A tyrosine sits near one end of this binding site, its ring next to a glutamate and a patch of greasy helical side chains. It belongs to the target, prephenate dehydrogenase from Thalassotalea, and the prospective partner is a 65-residue helical minibinder.

Target sequence: MNKSIEKHLIENISQLLKRSLKVDATLTELRADKQANFQSIFPQNGDFTVKADTFQPYIEEIANELLVWQQTQNNELLATMVKKIELLYSLIGKFESLYQQQ

Starting binder: MMSEEERRRFLRLLRRLEELAERMEDDEVIELIRFLIERMERSPDPEFREFVGALLDEIIEAAEQ

Predicted starting complex, target first:
């Protein structure tokens, strides 16, 4: 069971990371022209402790929590990771809709 | 917005939770399952719903053993 849960977590963290590569590249270009404010997309960190101007550090926080969860099997940590993943899917999807849609 | 297939899956998850809750009187696992079902139901993102559904299948199946 726990290896199956870990697999789903890894797959979705990987999916978020893959999607974040294009989003973060676009963010970097927009900030170089002073046209983007990451905080207008990410106005509340939720349970995240990191503060960054791109999505990748937030995904890394979840990946580090996965390592802790592998050792502890803590249900509250799992619930927290799920909430963070939920927020990232929502925000990355919002960015893609605003800046990468045709 | 859940498709018809997702709605049927959601209702089956609620039924399985109800049956588990009758057998398991005190359980952090029951509360985790409730939490995950609620997040799944409220999310507009189909990829997230599929992720949580997969987690629920694993957690509920283990608890049913």
């Amino acid at each position: 069971m726990n290896k199956s849960i870990e697999k789903h977590l890894i797959e979705n963290i990987s999916q978020l990371l893959k999607r974040s590569l294009k989003v973060d590249a676009t963010l970097t270009e927009l900030r170089a022209d002073k046209q983007a404010n990451f905080q207008s997309i990410f106005p509340q960190n939720g349970d995240f402790t990191v503060k960054a101007d791109t999505f990748q550090p937030y995904i890394e926080e979840i990946a580090n929590e996965l390592l802790v969860w592998q050792q502890t099997q803590n249900n509250e940590l799992l619930a927290t990771m799920v909430k963070k993943i939920e927020l990232l899917y929502s925000l990355i999807g919002k960015f893609e809709s605003l800046y990468q849609q045709q | 917005m859940m498709s018809e297939e997702e709605r049927r899956r959601f209702l089956r998850l609620l039924r399985r939770l109800e049956e588990l809750a009758e057998r398991m009187e005190d359980d952090e696992v029951i509360e985790l399952i409730r939490f995950l079902i609620e997040r799944m139901e409220r999310s507009p993102d189909p990829e997230f719903r599929e992720f949580v559904g997969a987690l629920l299948d694993e957690i509920i199946e283990a608890a049913e053993q």

Nothing here is measured in a lab: every structure is computed, and every effect is judged from the predicted interface. Each candidate makes replacements in the best design so far and is compared with it. Replaced residues always belong to the binder, and the partners they touch belong to the target.

## Candidate 1: positions 32, 35 and 47

Q: Binder Leu32 touches target Asn75, Phe35 meets Ala79 and Lys83, and Glu47 pairs with Arg19 while contacting Gln15 and Tyr89. What do Leu32Ala, Phe35Ile and Glu47Gln do?

A: They are expected to hurt badly, and no reliable placement emerges. Losing hydrophobic bulk and a salt bridge together may leave too little grip.

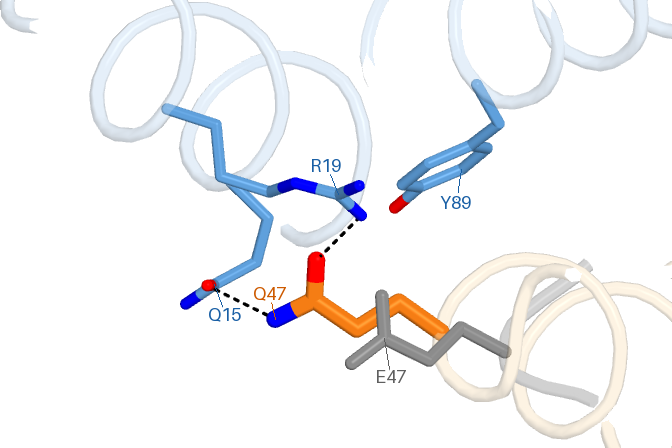
Glu47Gln with target Gln15, Arg19 and Tyr89; the old side chain is gray, the new one orange and target residues blue. Throughout, dashed lines are the polar contacts of just the one model drawn; the description keeps to bonds found in a majority of the models.

## Candidate 2: positions 32, 55 and 58

Q: How about Leu32Met, Leu55Val and Glu58Tyr, where the original residues touch target Asn75, Ile5 and Ser4, respectively?

A: This set is predicted to be very harmful. The binder finds no dependable position, so contacts cannot explain why, though valine's poor fit in helices might contribute.

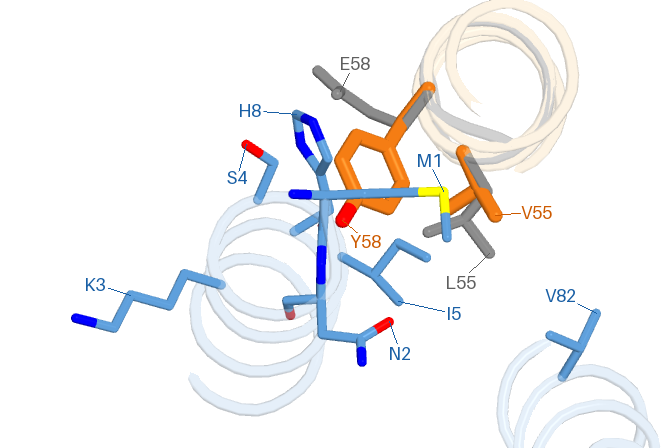
Glu58Tyr and Leu55Val, overlaid on the earlier pose, with target Ser4, Ile5 and His8.

## Candidate 3: positions 39, 51 and 55

Q: Binder Arg39 forms a salt bridge with target Glu86, Phe51 nestles among His8, Leu9, Asn12, Val82 and Ile85, and Leu55 meets Ile5. What follows from Arg39Gln, Phe51Glu and Leu55Met?

A: They are expected to hurt severely. The binder sits differently, and none of the new residues holds a lasting contact. Putting a charge into a largely greasy pocket is a plausible cause.

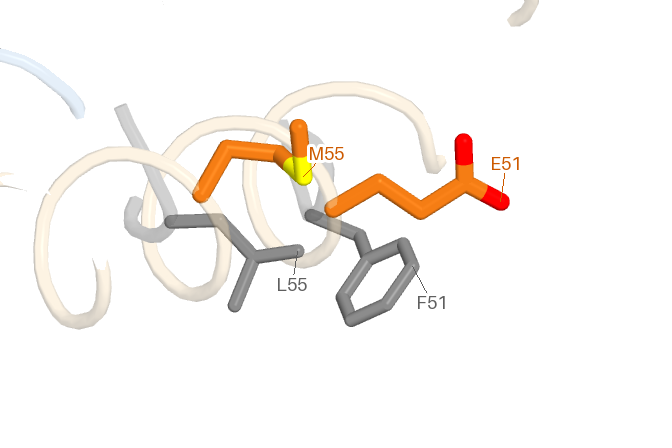
Phe51Glu and Leu55Met, with the old binder overlaid on the new pose.

## Candidate 4: positions 48, 51 and 59

Q: Binder Phe48 lies against target Val82, Ile85, Glu86 and Tyr89, Phe51 fills the neighboring pocket, and Ile59 touches Ile5. How do Phe48Tyr, Phe51Trp and Ile59Val fare?

A: The trio is predicted to be very harmful. Trp51 hydrogen-bonds to the backbone of target His8, but Tyr48 loses Val82, and Glu47 loses its bond to Gln15. The larger, more polar rings may fit poorly.

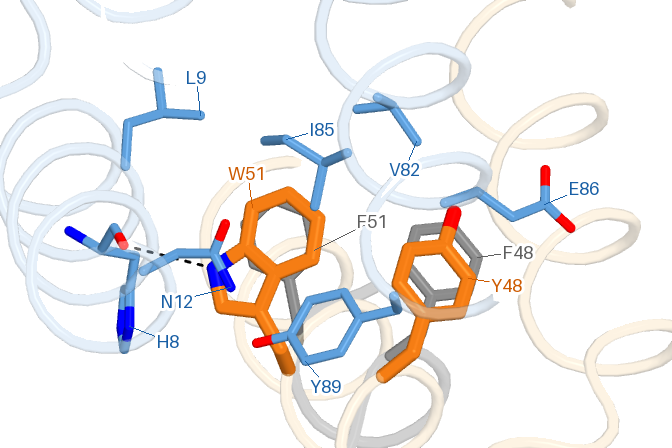
Phe51Trp and Phe48Tyr with target His8, Val82, Ile85 and Tyr89.

## Candidate 5: positions 58 and 62

Q: On the binder's third helix, Glu58 touches target Ser4, and Ala62 touches target Met1. What comes of Glu58Leu and Ala62Gln?

A: The pair is expected to help, and both carry forward into the best design so far. Leu58 spreads across target Ser4, Ile5 and His8, while Gln62 hydrogen-bonds to Asn2. Either the wider nonpolar contact or the new bond could be responsible.

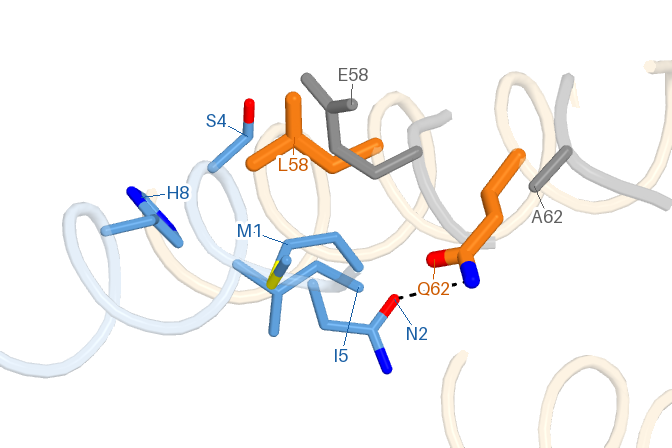
Glu58Leu and Ala62Gln with target Met1, Asn2, Ser4, Ile5 and His8.

## Candidate 6: positions 28, 37 and 45

Q: Binder Glu28 hydrogen-bonds to target Asn75, Ile37 has no regular partner, and loop residue Asp45 pairs with Arg19 and touches Tyr89. What about Glu28Ser, Ile37Leu and Asp45Ile?

A: These are predicted to be helpful, and all are kept. Ser28 retains the Asn75 bond, Ile45 rests on Tyr89 and Ser90, and binder Ser43 gains a hydrogen bond to Glu86. Covering the tyrosine with a nonpolar side chain may outweigh the lost salt bridge, although no replacement is tested alone.

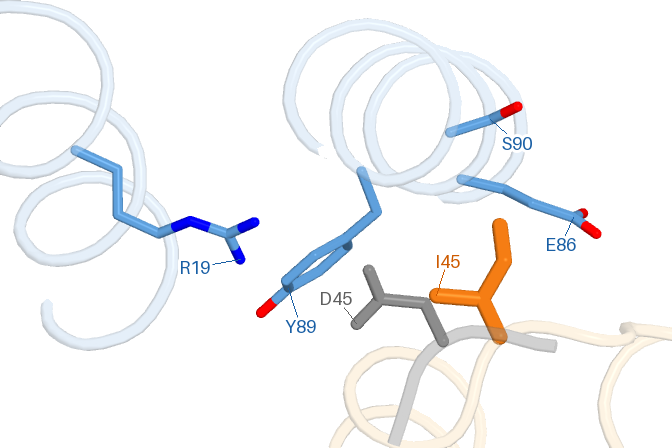
Asp45Ile with target Arg19, Glu86, Tyr89 and Ser90.

## Candidate 7: positions 51, 53 and 61

Q: Binder Phe51 now touches target His8, Leu9, Asn12 and Ile85, while Gly53 and Glu61 lack stable partners. Do Phe51Leu, Gly53Ile and Glu61Thr matter?

A: They are predicted to be harmless, but bring no gain and are not kept. Leu51 holds His8, Asn12 and Ile85, and Thr61 grazes target Met1. The pocket apparently does not require an aromatic ring.

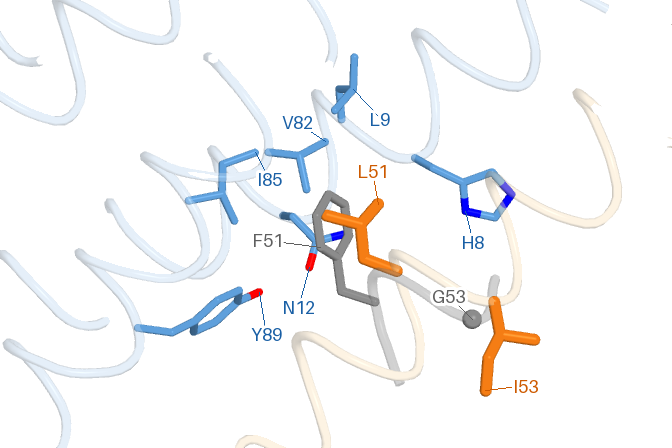
Phe51Leu and Gly53Ile with target His8, Leu9, Asn12 and Ile85.

## Candidate 8: positions 32, 35 and 48

Q: Binder Leu32 and Phe35 together cover target Asn75, Ala79 and Lys83, and Phe48 spans Val82 to Tyr89. What happens with Leu32Ile, Phe35His and Phe48Asn?

A: The combination is expected to hurt greatly, leaving no trustworthy model of the complex. Polar side chains probably make poor substitutes for the phenylalanines along this target helix.

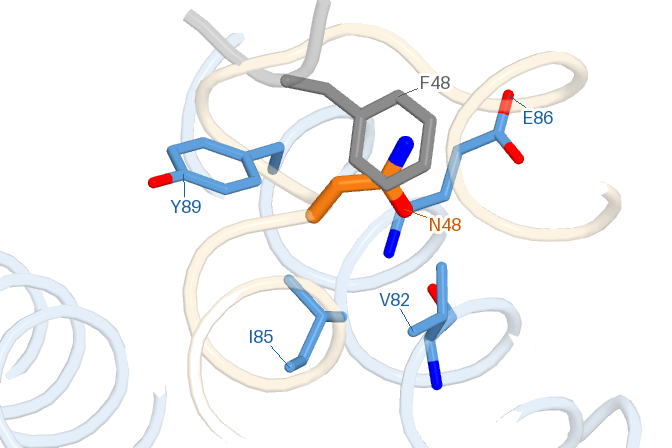
Phe48Asn, overlaid on the earlier pose, with target Val82, Ile85, Glu86 and Tyr89.

## Candidate 9: positions 39, 47 and 48

Q: Binder Arg39 and Glu47 form salt bridges with target Glu86 and Arg19, near Phe48 on its Val82 to Tyr89 patch. Where do Arg39Gln, Glu47Gln and Phe48Ile lead?

A: Together they are predicted to be very harmful. Gln39 only brushes Glu86, Gln47 hydrogen-bonds to Asn12, and Ile48 no longer reaches Val82. Neutral amides likely cannot stand in for the charge pairs.

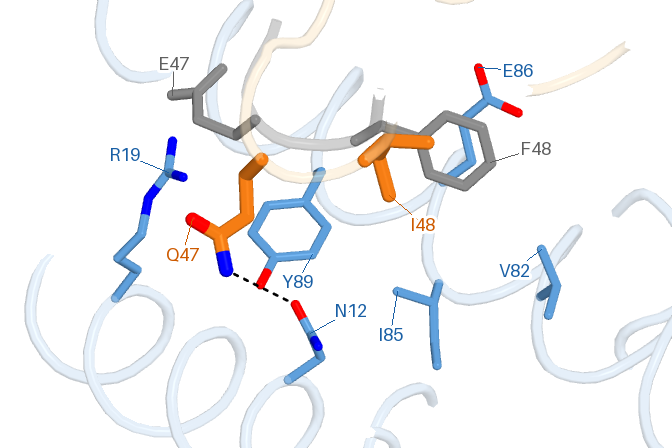
Phe48Ile and Glu47Gln with target Asn12, Arg19, Glu86 and Tyr89.

## Candidate 10: positions 47, 48 and 51

Q: Binder Glu47 pairs with target Arg19, while Phe48 and Phe51 share Ile85. What is the effect of Glu47Ser, Phe48His and Phe51Asn?

A: They are expected to hurt. The binder shifts, with His48 hydrogen-bonding to Glu86 and Asn51 to Gln15 and Arg19. These bonds seem not to repay the lost hydrophobic contact and salt bridge.

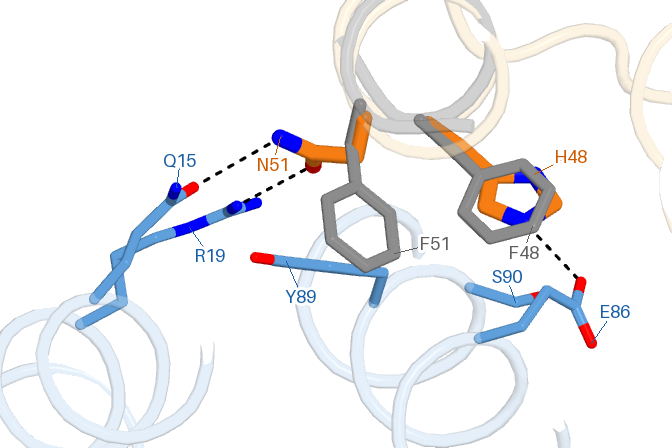
Phe51Asn and Phe48His, the old binder overlaid on the new pose, with target Gln15, Arg19 and Glu86.

## Candidate 11: positions 48 and 58

Q: Binder Phe48 contacts target Val82, Ile85, Glu86 and Tyr89, and Leu58 covers Ser4, Ile5 and His8. What if Phe48Ile joins the reversal Leu58Glu?

A: The pair is predicted to be harmless, without earning a place. Ile48 gives up Val82, which binder Phe35 and Phe51 pick up, and Glu58 keeps Ser4 and Ile5. This points toward the salt bridges as candidate 9's problem, and suggests Leu58 is dispensable.

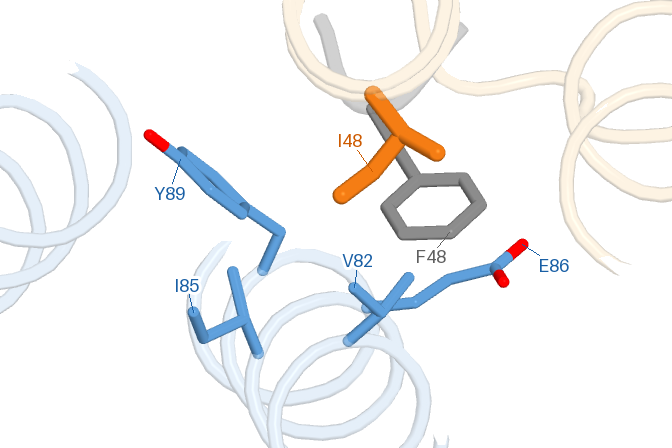
Phe48Ile with target Val82, Ile85, Glu86 and Tyr89.

## Candidate 12: positions 48 and 51

Q: Between them, the binder's central rings reach from target His8 to Tyr89. How do Phe48Ile and Phe51Leu behave together?

A: They are expected to make little difference and are set aside. Ile48 touches Ile85, Glu86 and Tyr89, and Leu51 touches His8 and Asn12. Hydrophobic character appears to count for more than aromaticity here.

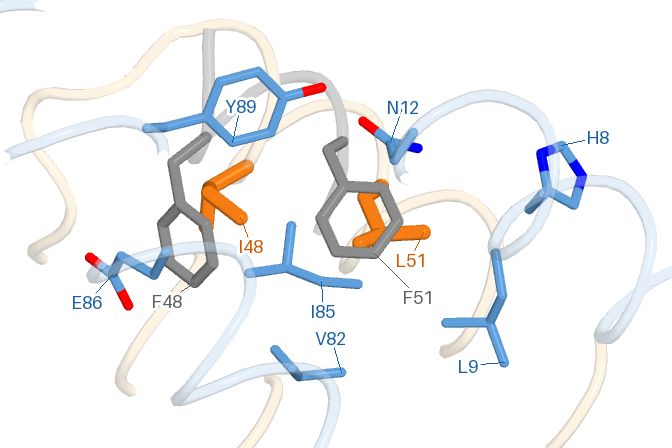
Phe51Leu and Phe48Ile with target His8, Asn12, Ile85 and Tyr89.

## Candidate 13: positions 29 and 48

Q: Binder Val29 skims target Asn75, and Phe48 occupies the Val82 to Tyr89 patch. What do Val29Ile and Phe48Ile bring?

A: The change is predicted to be harmless and is not adopted. Ile29 remains peripheral. Binder Glu47 loses its salt bridge to Arg19, hinting that this pairing alone is not essential.

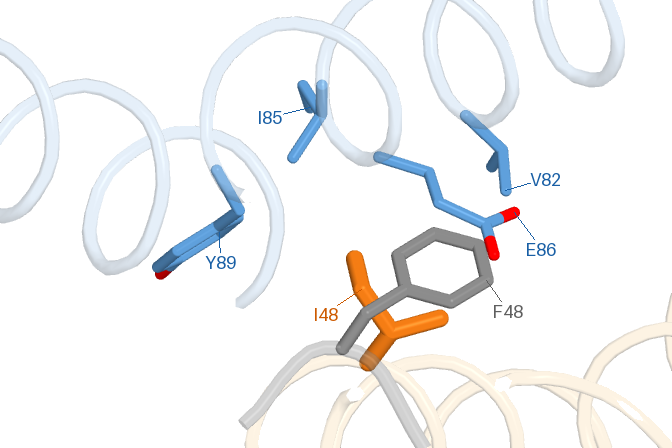
Phe48Ile beside target Val82, Ile85, Glu86 and Tyr89.

## Candidate 14: positions 14, 45 and 54

Q: Binder Leu14 has no regular target partner, Ile45 rests on target Tyr89 and Ser90, and Ala54 grazes His8. How about Leu14Glu, Ile45His and Ala54Gly?

A: They are expected neither to help nor to hurt, so the design stands. His45 keeps only Ser90, and binder Ser43 loses its Glu86 bond. Covering Tyr89 from this loop therefore seems optional, leaving candidate 6's gain without a clear cause.

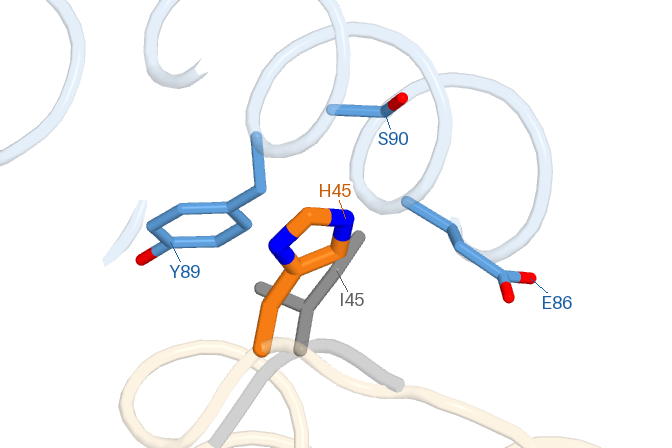
Ile45His with target Glu86, Tyr89 and Ser90.

## Candidate 15: positions 32 and 59

Q: Binder Leu32 meets target Asn75 and Ala79, and Ile59 meets Ile5. What results from Leu32Phe and Ile59Leu?

A: This pair is predicted to be harmful. Phe32 adds target Leu78 and Leu59 keeps Ile5, but binder Ser28 loses its Asn75 bond and Phe48 loses Ile85. The bulkier ring may nudge the helices out of their fit.

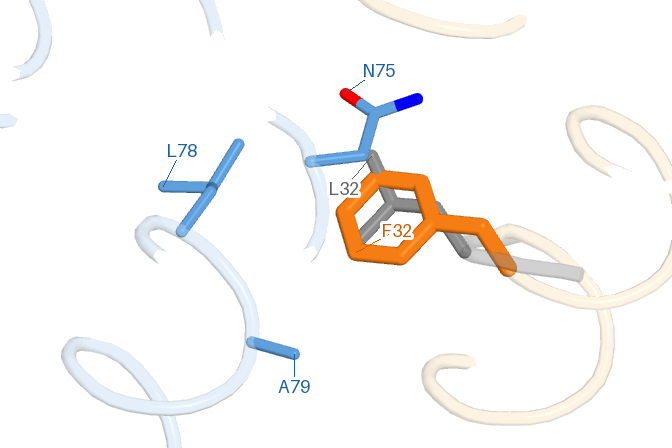
Leu32Phe with target Asn75, Leu78 and Ala79.

## Candidate 16: positions 1 and 48

Q: The binder's own Met1 makes no lasting contact, whereas Phe48 lies along target Val82 to Tyr89. Do Met1Ser and Phe48Ile change anything?

A: Both together are predicted to be harmless, and neither is kept. Ile48 again holds Ile85, Glu86 and Tyr89, while binder Phe35 and Phe51 cover Val82, perhaps compensating.

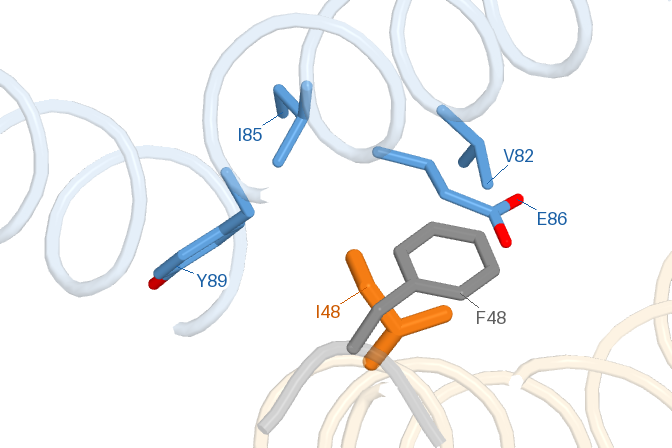
Phe48Ile against target Val82, Ile85, Glu86 and Tyr89.

## Candidate 17: positions 51 and 58

Q: Binder Phe51 and Leu58 both touch target His8 and its helical neighbors. What follows from Phe51Leu and Leu58Glu?

A: The effect is expected to be neutral, and the best design so far stays. Leu51 contacts His8, Asn12 and Ile85, and Glu58 contacts Ser4 and Ile5. Glutamate's carbon stem may supply enough contact at this edge.

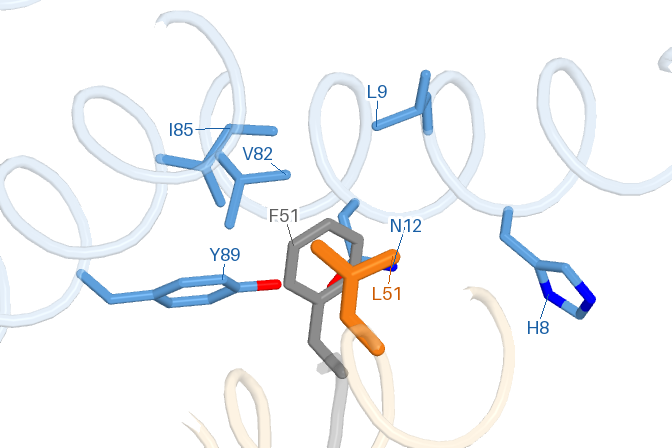
Phe51Leu with target His8, Leu9, Asn12 and Ile85.

## Candidate 18: positions 3 and 24

Q: Binder Ser3 and Met24 sit in loops without consistent target partners. What about Ser3Asn and Met24Gly?

A: They are predicted to be harmless and are not carried forward. Some contacts shuffle elsewhere, but neither new residue engages the target, which probably explains the unchanged outcome.

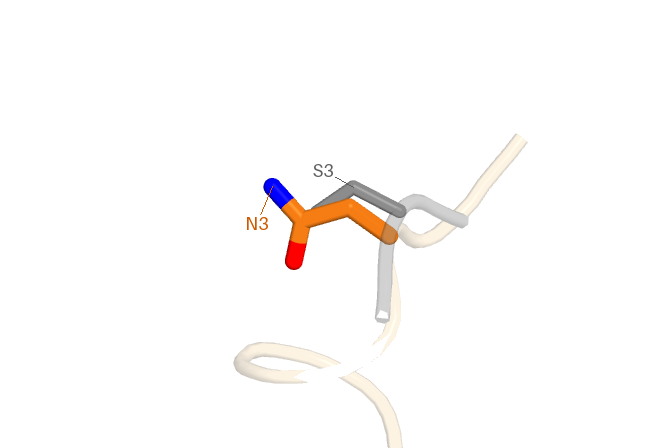
Ser3Asn in the binder.

## Candidate 19: positions 35, 36 and 51

Q: Binder Phe35 touches target Ala79 and Lys83, Leu36 touches Val82, and Phe51 sits between His8 and Ile85. How do Phe35Tyr, Leu36Phe and Phe51Tyr fare?

A: They are expected to hurt a great deal. Phe36 and Tyr51 reach additional target residues, yet Tyr35 loses Lys83, binder Ile45 loses Tyr89, and Phe48 loses Ile85. Extra bulk and hydroxyl groups may disturb a snug interface.

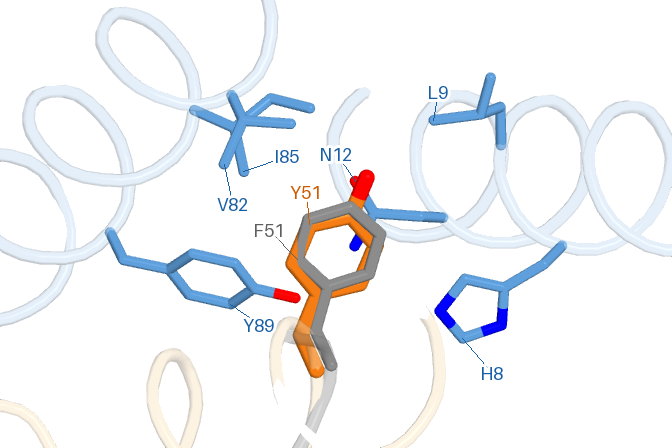
Phe51Tyr with target His8, Asn12, Val82, Ile85 and Tyr89.

## The resulting design

The best design overall is candidate 6, with a predicted interface far better than the starting one. It carries Glu28Ser, Ile37Leu, Asp45Ile, Glu58Leu and Ala62Gln.

Final binder: MMSEEERRRFLRLLRRLEELAERMEDDSVIELIRFLLERMERSPIPEFREFVGALLDLIIEQAEQ

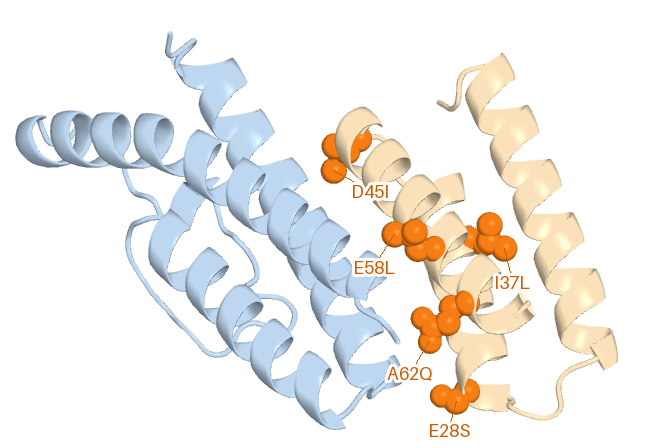
The final complex, with the target pale blue, the binder pale orange and side chains that differ from the start as orange spheres.

## What this target wants

The predictions favor a hydrophobic center, with binder positions 48 and 51 facing target His8, Val82, Ile85 and Tyr89. Phenylalanine suits both, and isoleucine at 48 or leucine at 51 does about as well. Alongside them, binder Leu32, Phe35 and Leu36 cover the target helix from Asn75 to Lys83, while Leu55 and Ile59 meet His8 and Ile5.

Around that center, the models favor complementary charges: binder Arg39 opposite target Glu86 and, less certainly, Glu47 opposite Arg19. At the rim, binder Ser28, Ile45, Leu58 and Gln62 arrive with the predicted gains, though positions 45 and 58 also accept histidine and glutamate, respectively.

Because replacements come in groups, the warnings apply to combinations. The predictions disfavor sets that put charged or polar side chains in the center, neutralize both salt bridges, trim the flanking hydrophobic residues, or crowd larger rings into binder positions 32, 35, 36, 48 and 51.